Scientist: The target is a DUF1905 domain-containing protein from Bacteria.
Target sequence: MRYNLRGKVWIYPGEAAWRFVNVSKQAARDIKENFGDSRRGFGSIPVTVKVGKTIWNTSIFPDSRSGTYLLPLKKEVRVEEGILAGKQLRYALTIRT
Starting binder: SKKEKDKILKLFEDHEDEFEFYDPAPVFMSKEEAQRKLKNAKLEDKIEFLRAIRKVYKKSPNKEAVELLIRYLGYKNYKEMLEDLKELEEEAQ

Predicted structure:
């Protein structure tokens, strides 16, 4: 199942300065309902992500404050695709089973 | 503390390939919650995560950051973590 999503890139405060997007509430609910068996040890769900021409594997992490998932945006992808905090990002998620 | 979490997050950023990114999840929850979830995790997931930490420990010039993660997960030190990993691997066979 592939999810075509958009979200605003934000910076987690701290020295590491992680960048994230939140999975939409609707998609997060659907993922939770349909892919519960794909959860790993801390509730993370393995995904394949596509942004522009770049495809990579990562996980989405549960975020209790928003009730959604966080998608981390690793530095080499941000550099390659020109991903900037404060801007909308279009991306596709595929759940890895 | 917040400073300790930041060092652990930096460790995960530097070693993304080894951790497969579901591994930073512990620092987005309380220490007590992270330890409870690790204890209750599927055997295979626990082994995979501890093996990733072992691999990073061997590679990383920043052993202090890895020790912070290990202590955050409820182990006394790296040696204790390795002993638990060995027992878990034997249980899985």
Nothing here was measured at the bench; the structures and the effects on binding alike are computational predictions.

Scientist: Take the starting binder as the baseline. Does E13D together with A34L make this binder stickier to the target?

Colleague: No, about equally sticky by prediction, so the baseline stays. Glu13 sits in helix 1 against the target's Trp18, and Asp13 still does. Ala34, in helix 2, hardly meets the target's Phe42, whereas Leu34 packs against it. That greasy contact probably adds little overall, since loop contacts elsewhere are lost, including Tyr22 on the target's Arg40.

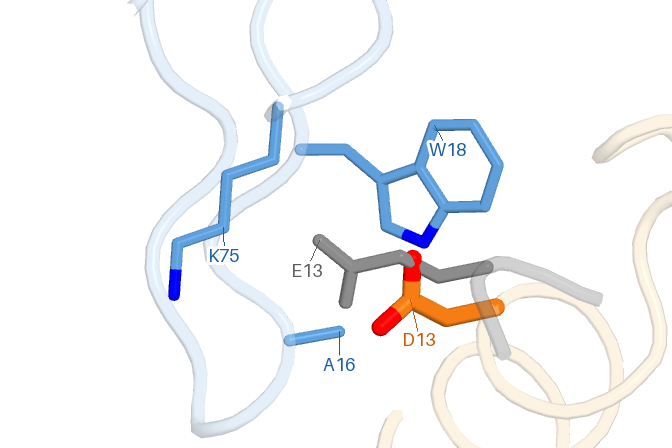
Close-up of E13D, with the old side chain in gray, the new one in orange, and the target's Ala16, Trp18 and Lys75 in blue. Each close-up shows one of several predicted models, with close polar atoms joined by dashes; the description keeps to bonds found in a majority of the models.

Scientist: What is the expected binding outcome of K10H plus D17H on that same baseline?

Colleague: Probably unchanged binding, so the baseline stays. Lys10, in helix 1, only grazes the target's Ala16, and His10 does the same. Asp17, in the loop that follows, has a faint contact with the target's Lys74 that His17 loses. Neither original side chain does much at the interface, which may be why replacing both matters so little.

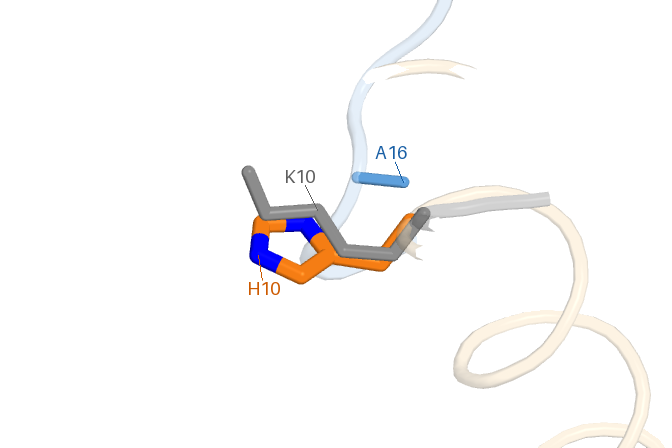
Close-up of K10H, with the target's Ala16 drawn.

Scientist: My supervisor asked me to check the next one: is the E13W and A41M version a better binder than the baseline?

Colleague: Yes, it's the better binder by prediction, and it becomes the new baseline. Trp13 keeps the contact with the target's Trp18 and adds its Pro72. In the loop before helix 3, Ala41 barely reaches the target's Gly41, while Met41 packs on both Gly41 and Phe42. The larger side chains plausibly cover more of the target's surface. The binder also shifts its position, though, so the gain can't be assigned to either substitution.

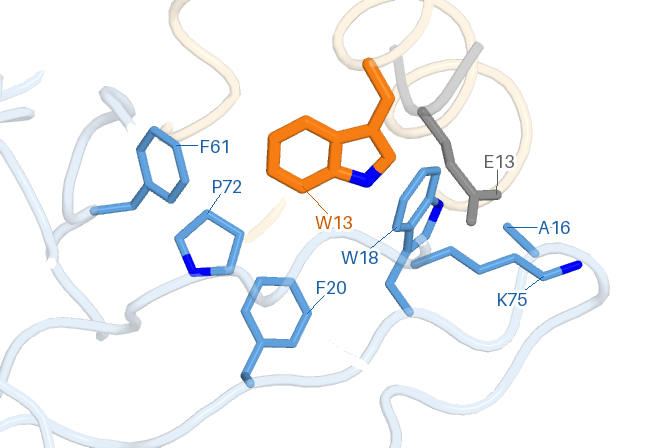
Close-up of E13W, with the target's Ala16, Trp18, Phe20, Phe61, Pro72 and Lys75 drawn.

Scientist: True or false: W13E with D23P would boost the new baseline's affinity for the target.

Colleague: True, predicted affinity goes up, and this mutant becomes the baseline, with Glu13 restored and Met41 kept. Glu13 still packs on the target's Trp18 but gives up Pro72. Asp23, in the loop between helices 1 and 2, touches the target's Arg40 and Phe42 and hydrogen-bonds to Ser44. Pro23 instead packs on Ser59 and Phe61. A nonpolar proline suits a neighbor like Phe61, which may help. The binder shifts again, so the two substitutions can't be separated.

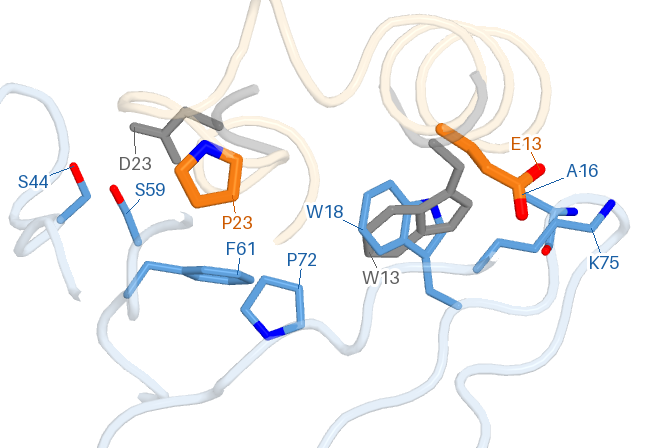
Close-up of D23P and W13E, the old binder laid onto the new pose, with the target's Ala16, Trp18, Ser44, Ser59, Phe61, Pro72 and Lys75 drawn.

Scientist: Is Y22V combined with D45K a gain-of-affinity substitution pair?

Colleague: No, it is predicted to reduce affinity, so the baseline stays. Tyr22, in the loop after helix 1, lies on the target's Arg40 and Gly41; the smaller Val22 has no lasting contact. Asp45, in helix 3, packs on Arg40, and Lys45 still does, but now one positive charge faces another. Either change could contribute to the loss.

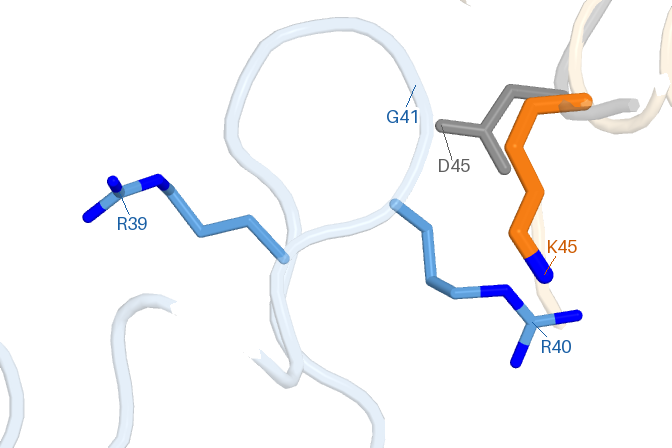
Close-up of D45K, with the target's Arg39, Arg40 and Gly41 drawn.

Scientist: Does D6E with K10E make the binder stickier?

Colleague: No, less sticky by prediction, and the baseline stays. The contacts don't explain it. Asp6, near the start of helix 1, only brushes the target's Pro13, Gly14 and Glu15. Glu6 packs on Gly14, and its side chain hydrogen-bonds to the backbone of Glu15 and Ala16. Glu10 also packs on Ala16, which Lys10 hardly touched. One hydrogen bond disappears, from Lys2 to the backbone of the target's Pro13, but that seems a thin explanation.

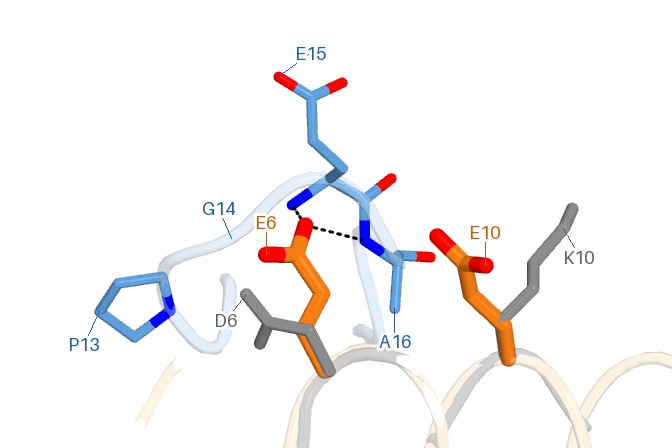
Close-up of D6E and K10E, with the target's Pro13, Gly14, Glu15 and Ala16 drawn.

Scientist: What is the expected outcome of E13A and L38Y?

Colleague: Probably unchanged binding, so the baseline stays. Ala13 still packs on the target's Trp18, as Glu13 does. Leu38, in helix 2, lies at the edge of the target's Phe42, while Tyr38 packs on it, one aromatic ring near another. Against that, Phe21 and Tyr22 both lose their contact with the target's Arg40. The gains and losses may roughly cancel.

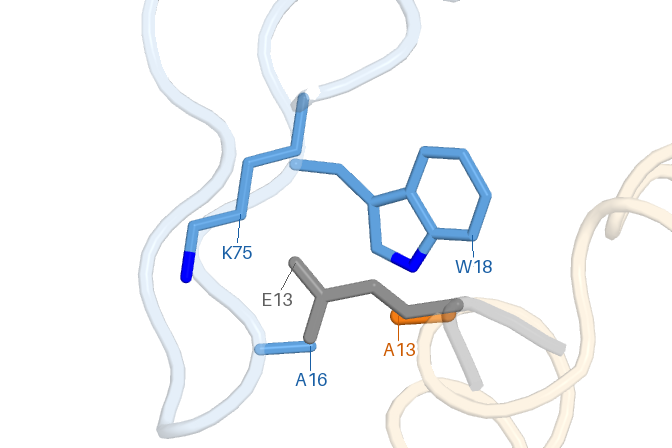
Close-up of E13A, with the target's Ala16, Trp18 and Lys75 drawn.

Scientist: Is the L9Y and D45S version a better binder than the baseline?

Colleague: No, it's a much poorer binder by prediction, and the baseline stays. Leu9, in helix 1, packs on the target's Tyr12 and Trp18, and its backbone hydrogen-bonds to Trp18. Tyr9 keeps the packing but loses that hydrogen bond. Ser45 barely reaches the target's Arg40, where Asp45 packs. Losing a negative charge beside an arginine may well hurt, but the two substitutions came together.

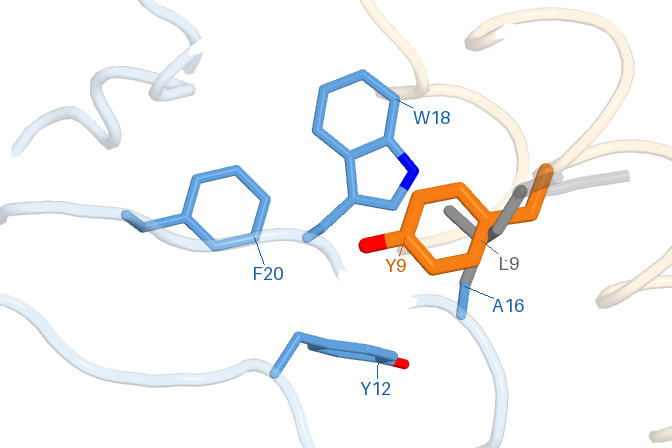
Close-up of L9Y, with the target's Tyr12, Ala16, Trp18 and Phe20 drawn.

Scientist: True or false: L9Y, this time paired with Y22L, would boost affinity.

Colleague: False; predicted affinity goes down, and the baseline stays. Here Tyr9 keeps the backbone hydrogen bond to the target's Trp18 and even adds contact with Ala16. Leu22 holds on to the target's Gly41 but drops Arg40, perhaps because it is smaller than tyrosine. That could be part of the cost, though the bulkier residue at position 9 may carry a penalty the contacts don't show.

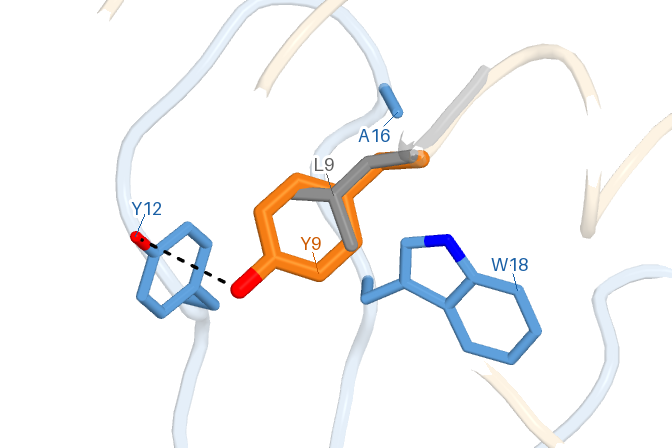
Close-up of L9Y, with the target's Tyr12, Ala16 and Trp18 drawn.

Scientist: Is D6A with Y22K a gain in affinity?

Colleague: No, it is predicted to reduce affinity, so the baseline stays. Ala6 loses the slight contacts Asp6 had with the target's Pro13, Gly14 and Glu15. Lys22 has no steady contact, while Tyr22 packs on the target's Arg40 and Gly41. A positive charge is a poor match for Arg40, which may be why. Asp45 gains a salt bridge with Arg40, evidently not enough to compensate.

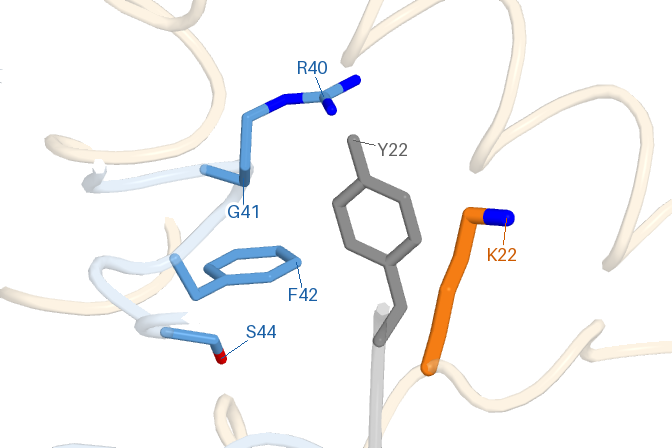
Close-up of Y22K, with the target's Arg40, Gly41, Phe42 and Ser44 drawn.

Scientist: Does F21L with F49M make it stickier?

Colleague: No, about equally sticky by prediction; the baseline stays. Phe21, in the loop after helix 1, packs on the target's Arg40 and Pro46. Leu21 keeps Pro46, loses Arg40, and gains a backbone hydrogen bond to Ser44. In helix 3, Met49 packs on the target's Phe42 just as Phe49 does. All the side chains involved are nonpolar, so the surface probably keeps much of its character.

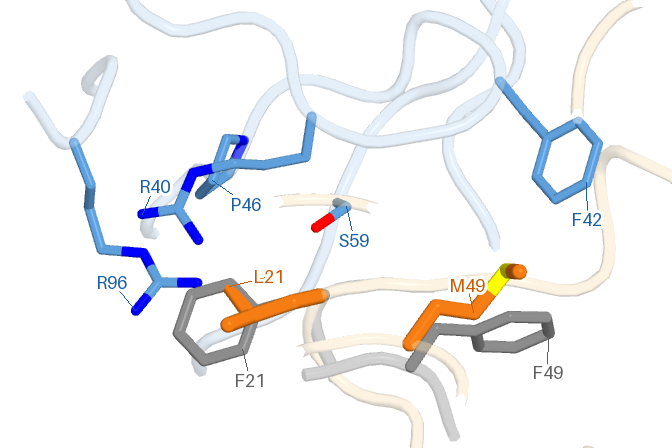
Close-up of F21L and F49M, with the target's Arg40, Phe42, Pro46, Ser59 and Arg96 drawn.

Scientist: What should I expect from L9F plus F28S?

Colleague: Probably diminished binding, so the baseline stays. Phe9 keeps everything Leu9 has at the target's Tyr12 and Trp18, and adds Ala16. Phe28, in the loop leading to helix 2, packs on the target's Tyr12, Phe20, Phe61 and Leu70, while Ser28 retains only Phe61. A small polar side chain is a weak substitute in such a greasy spot, which likely contributes.

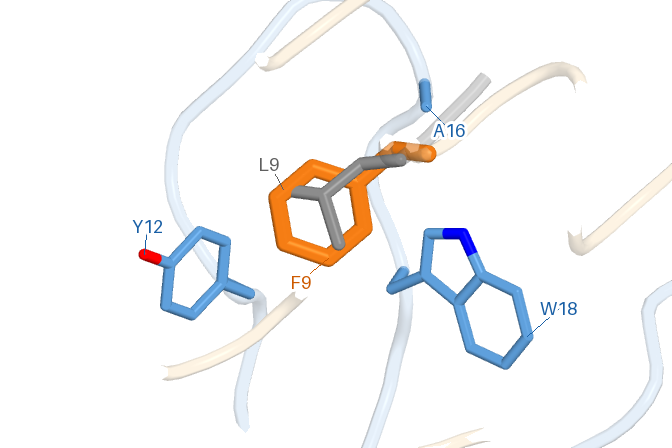
Close-up of L9F, with the target's Tyr12, Ala16 and Trp18 drawn.

Scientist: Is the P23L and F28K version better than the baseline?

Colleague: No, it's a poorer binder by prediction, and the baseline stays. Lys28 keeps only Tyr12 of the four target residues Phe28 covers. Leu23 leaves the target's Ser59 and Phe61 for Trp18. Putting a charge at a nonpolar patch is the likelier problem, but the change at Pro23 could matter too.

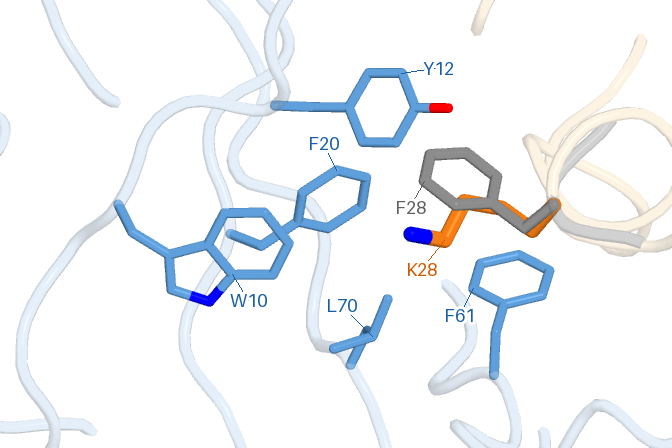
Close-up of F28K, with the target's Trp10, Tyr12, Phe20, Phe61 and Leu70 drawn.

Scientist: True or false: E20N with F21R would boost affinity.

Colleague: False; predicted affinity goes down, and the baseline stays. Glu20, in the loop after helix 1, packs on the target's Asn57 and forms a salt bridge with Arg96. Asn20 has no charge and loses both, keeping only the backbone hydrogen bond to Ser59. Arg21 brings a positive charge close to the target's Arg40. Both changes put the charges in a worse arrangement, a plausible reason for the loss.

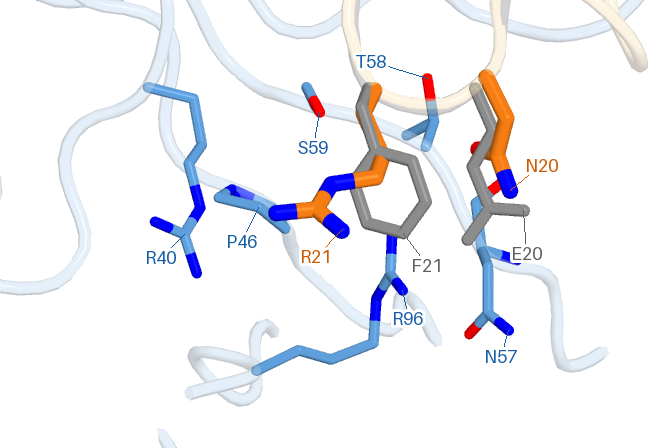
Close-up of F21R and E20N, with the target's Arg40, Pro46, Asn57, Thr58, Ser59 and Arg96 drawn.

Scientist: Is L9W with M41W a gain of affinity?

Colleague: No, it is predicted to reduce affinity by a large margin; the baseline stays. The contacts don't account for it. Trp9 keeps Leu9's contacts and adds the target's Ala16 and Phe20, and Trp41 packs on Gly41 and Phe42 as Met41 does. Two much bulkier side chains may fit badly in ways a contact list misses.

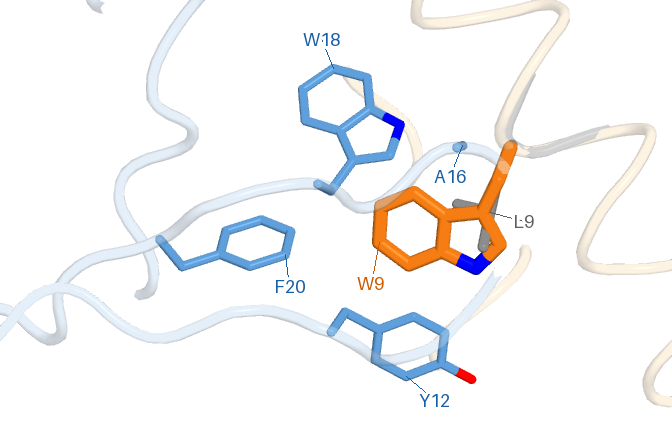
Close-up of L9W, with the target's Tyr12, Ala16, Trp18 and Phe20 drawn.

Scientist: Does L38A with D45E make the binder stickier?

Colleague: No, less sticky by prediction, so the baseline stays. The contacts again give no reason. Ala38 packs on the target's Phe42, which Leu38 barely meets. Glu45 stays on Arg40, keeps the negative charge, and adds a side-chain hydrogen bond to the backbone of Gly41.

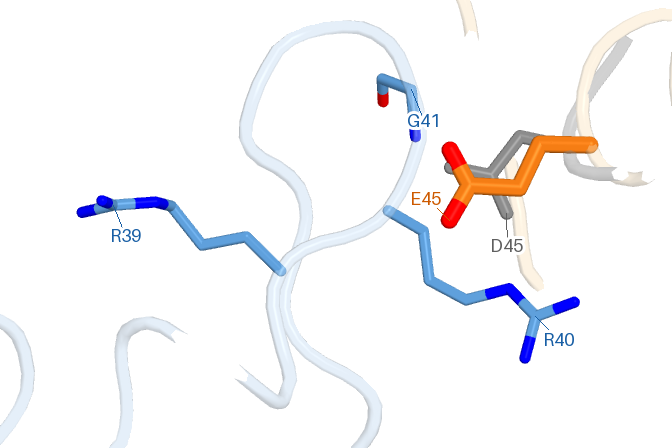
Close-up of D45E, with the target's Arg39, Arg40 and Gly41 drawn.

Scientist: What is the expected outcome of E20A with M41N?

Colleague: Probably diminished binding, and the baseline stays. Ala20 loses the salt bridge with the target's Arg96 and the backbone hydrogen bond to Ser59, leaving faint contacts. Asn41 stays on Gly41 and swaps its packing on Phe42 for a side-chain hydrogen bond to that residue's backbone. The missing charge at position 20 is a reasonable suspect, but not an isolated one.

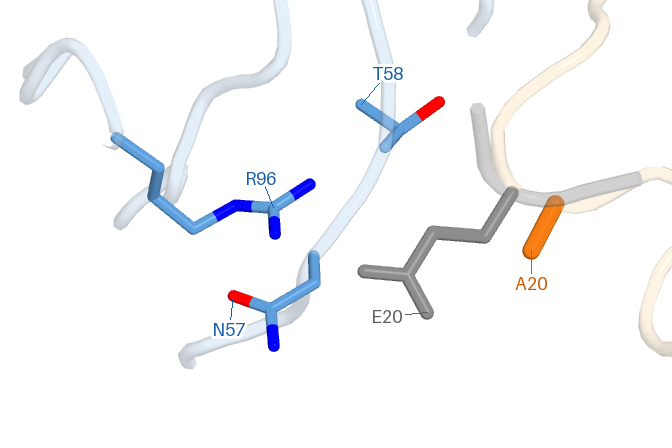
Close-up of E20A, with the target's Asn57, Thr58 and Arg96 drawn.

Scientist: Is the F12Y and L73H version a better binder than the baseline?

Colleague: Yes, by a large predicted margin, and it becomes the new baseline. Phe12, in helix 1, barely meets the target's Trp18, while Tyr12 packs on it. Leu73, in helix 4, is just as marginal at the target's Phe42, and His73 packs there. Each new side chain is both aromatic and polar, which may suit these exposed rings. Which one matters more is unknown.

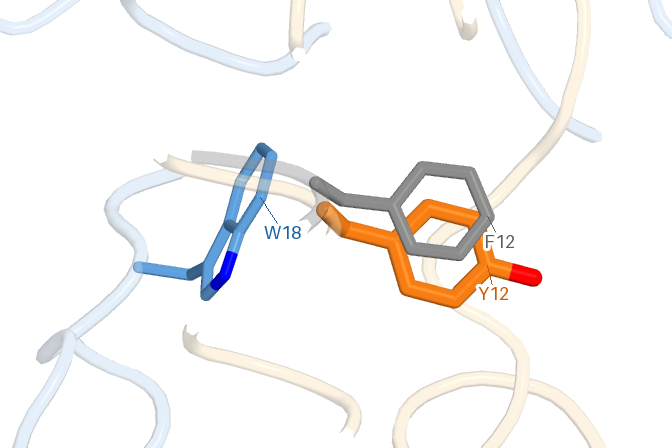
Close-up of F12Y, with the target's Trp18 drawn.

Scientist: True or false: F21W with L38M would boost that baseline's affinity.

Colleague: False; predicted affinity goes down, and the baseline stays. Trp21 keeps Phe21's packing on the target's Arg40 and Pro46 and its backbone hydrogen bond to Ser44. Met38 packs on Phe42 more fully than Leu38. The one loss is Pro24's contact with the target's Phe61, too little to explain the result with any confidence.

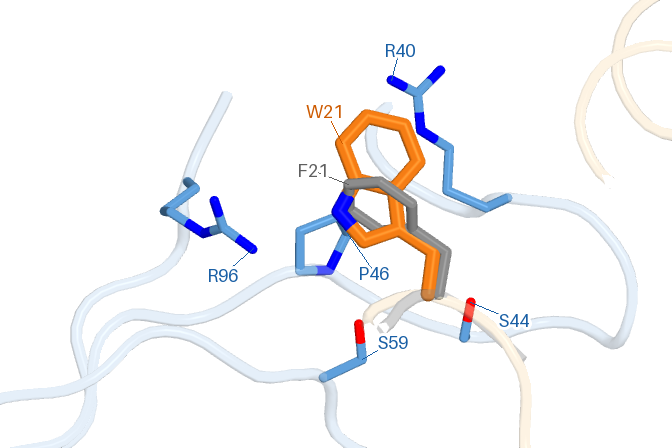
Close-up of F21W, with the target's Arg40, Ser44, Pro46, Ser59 and Arg96 drawn.

Scientist: So which design is best overall?

Colleague: The F12Y and L73H mutant, which also carries D23P and A41M. It is predicted to bind far better than the starting binder.
Best design: SKKEKDKILKLYEDHEDEFEFYPPAPVFMSKEEAQRKLKNMKLEDKIEFLRAIRKVYKKSPNKEAVELLIRYHGYKNYKEMLEDLKELEEEAQ

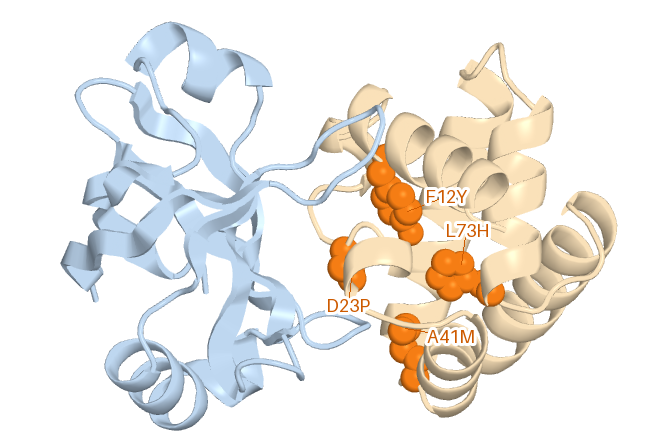
The whole final complex, with the target in pale blue, the binder in pale orange, and the side chains that differ from the start as orange spheres.

Scientist: What does this target want from a binder, then?

Colleague: The predictions favor greasy and aromatic side chains over the target's exposed rings, with negative charge beside its arginines. Leu9 and Tyr12 cover Trp18. Leu9 looks best left alone: tyrosine, phenylalanine and tryptophan all came with losses, though always alongside another substitution. Phe28 fills the nonpolar patch of Phe20, Phe61 and Leu70, where serine and lysine both fared worse in pairs. Met41 and His73 meet Phe42, and a nonpolar residue at position 21 seems sufficient, since leucine held level.

For charge, keep Glu20 near Arg96, and Asp45 and Glu48 near Arg40. Avoid adding positive charge around Arg40. Charge isn't the whole story, because even D45E came with a loss. Tyr22 also looks worth keeping, as valine, leucine and lysine all accompanied weaker predicted binding. Position 13 is forgiving: aspartate and alanine both came out level.

Last, more contacts don't guarantee a better prediction, and most of these substitutions were made in pairs, so testing them singly would show which ones matter.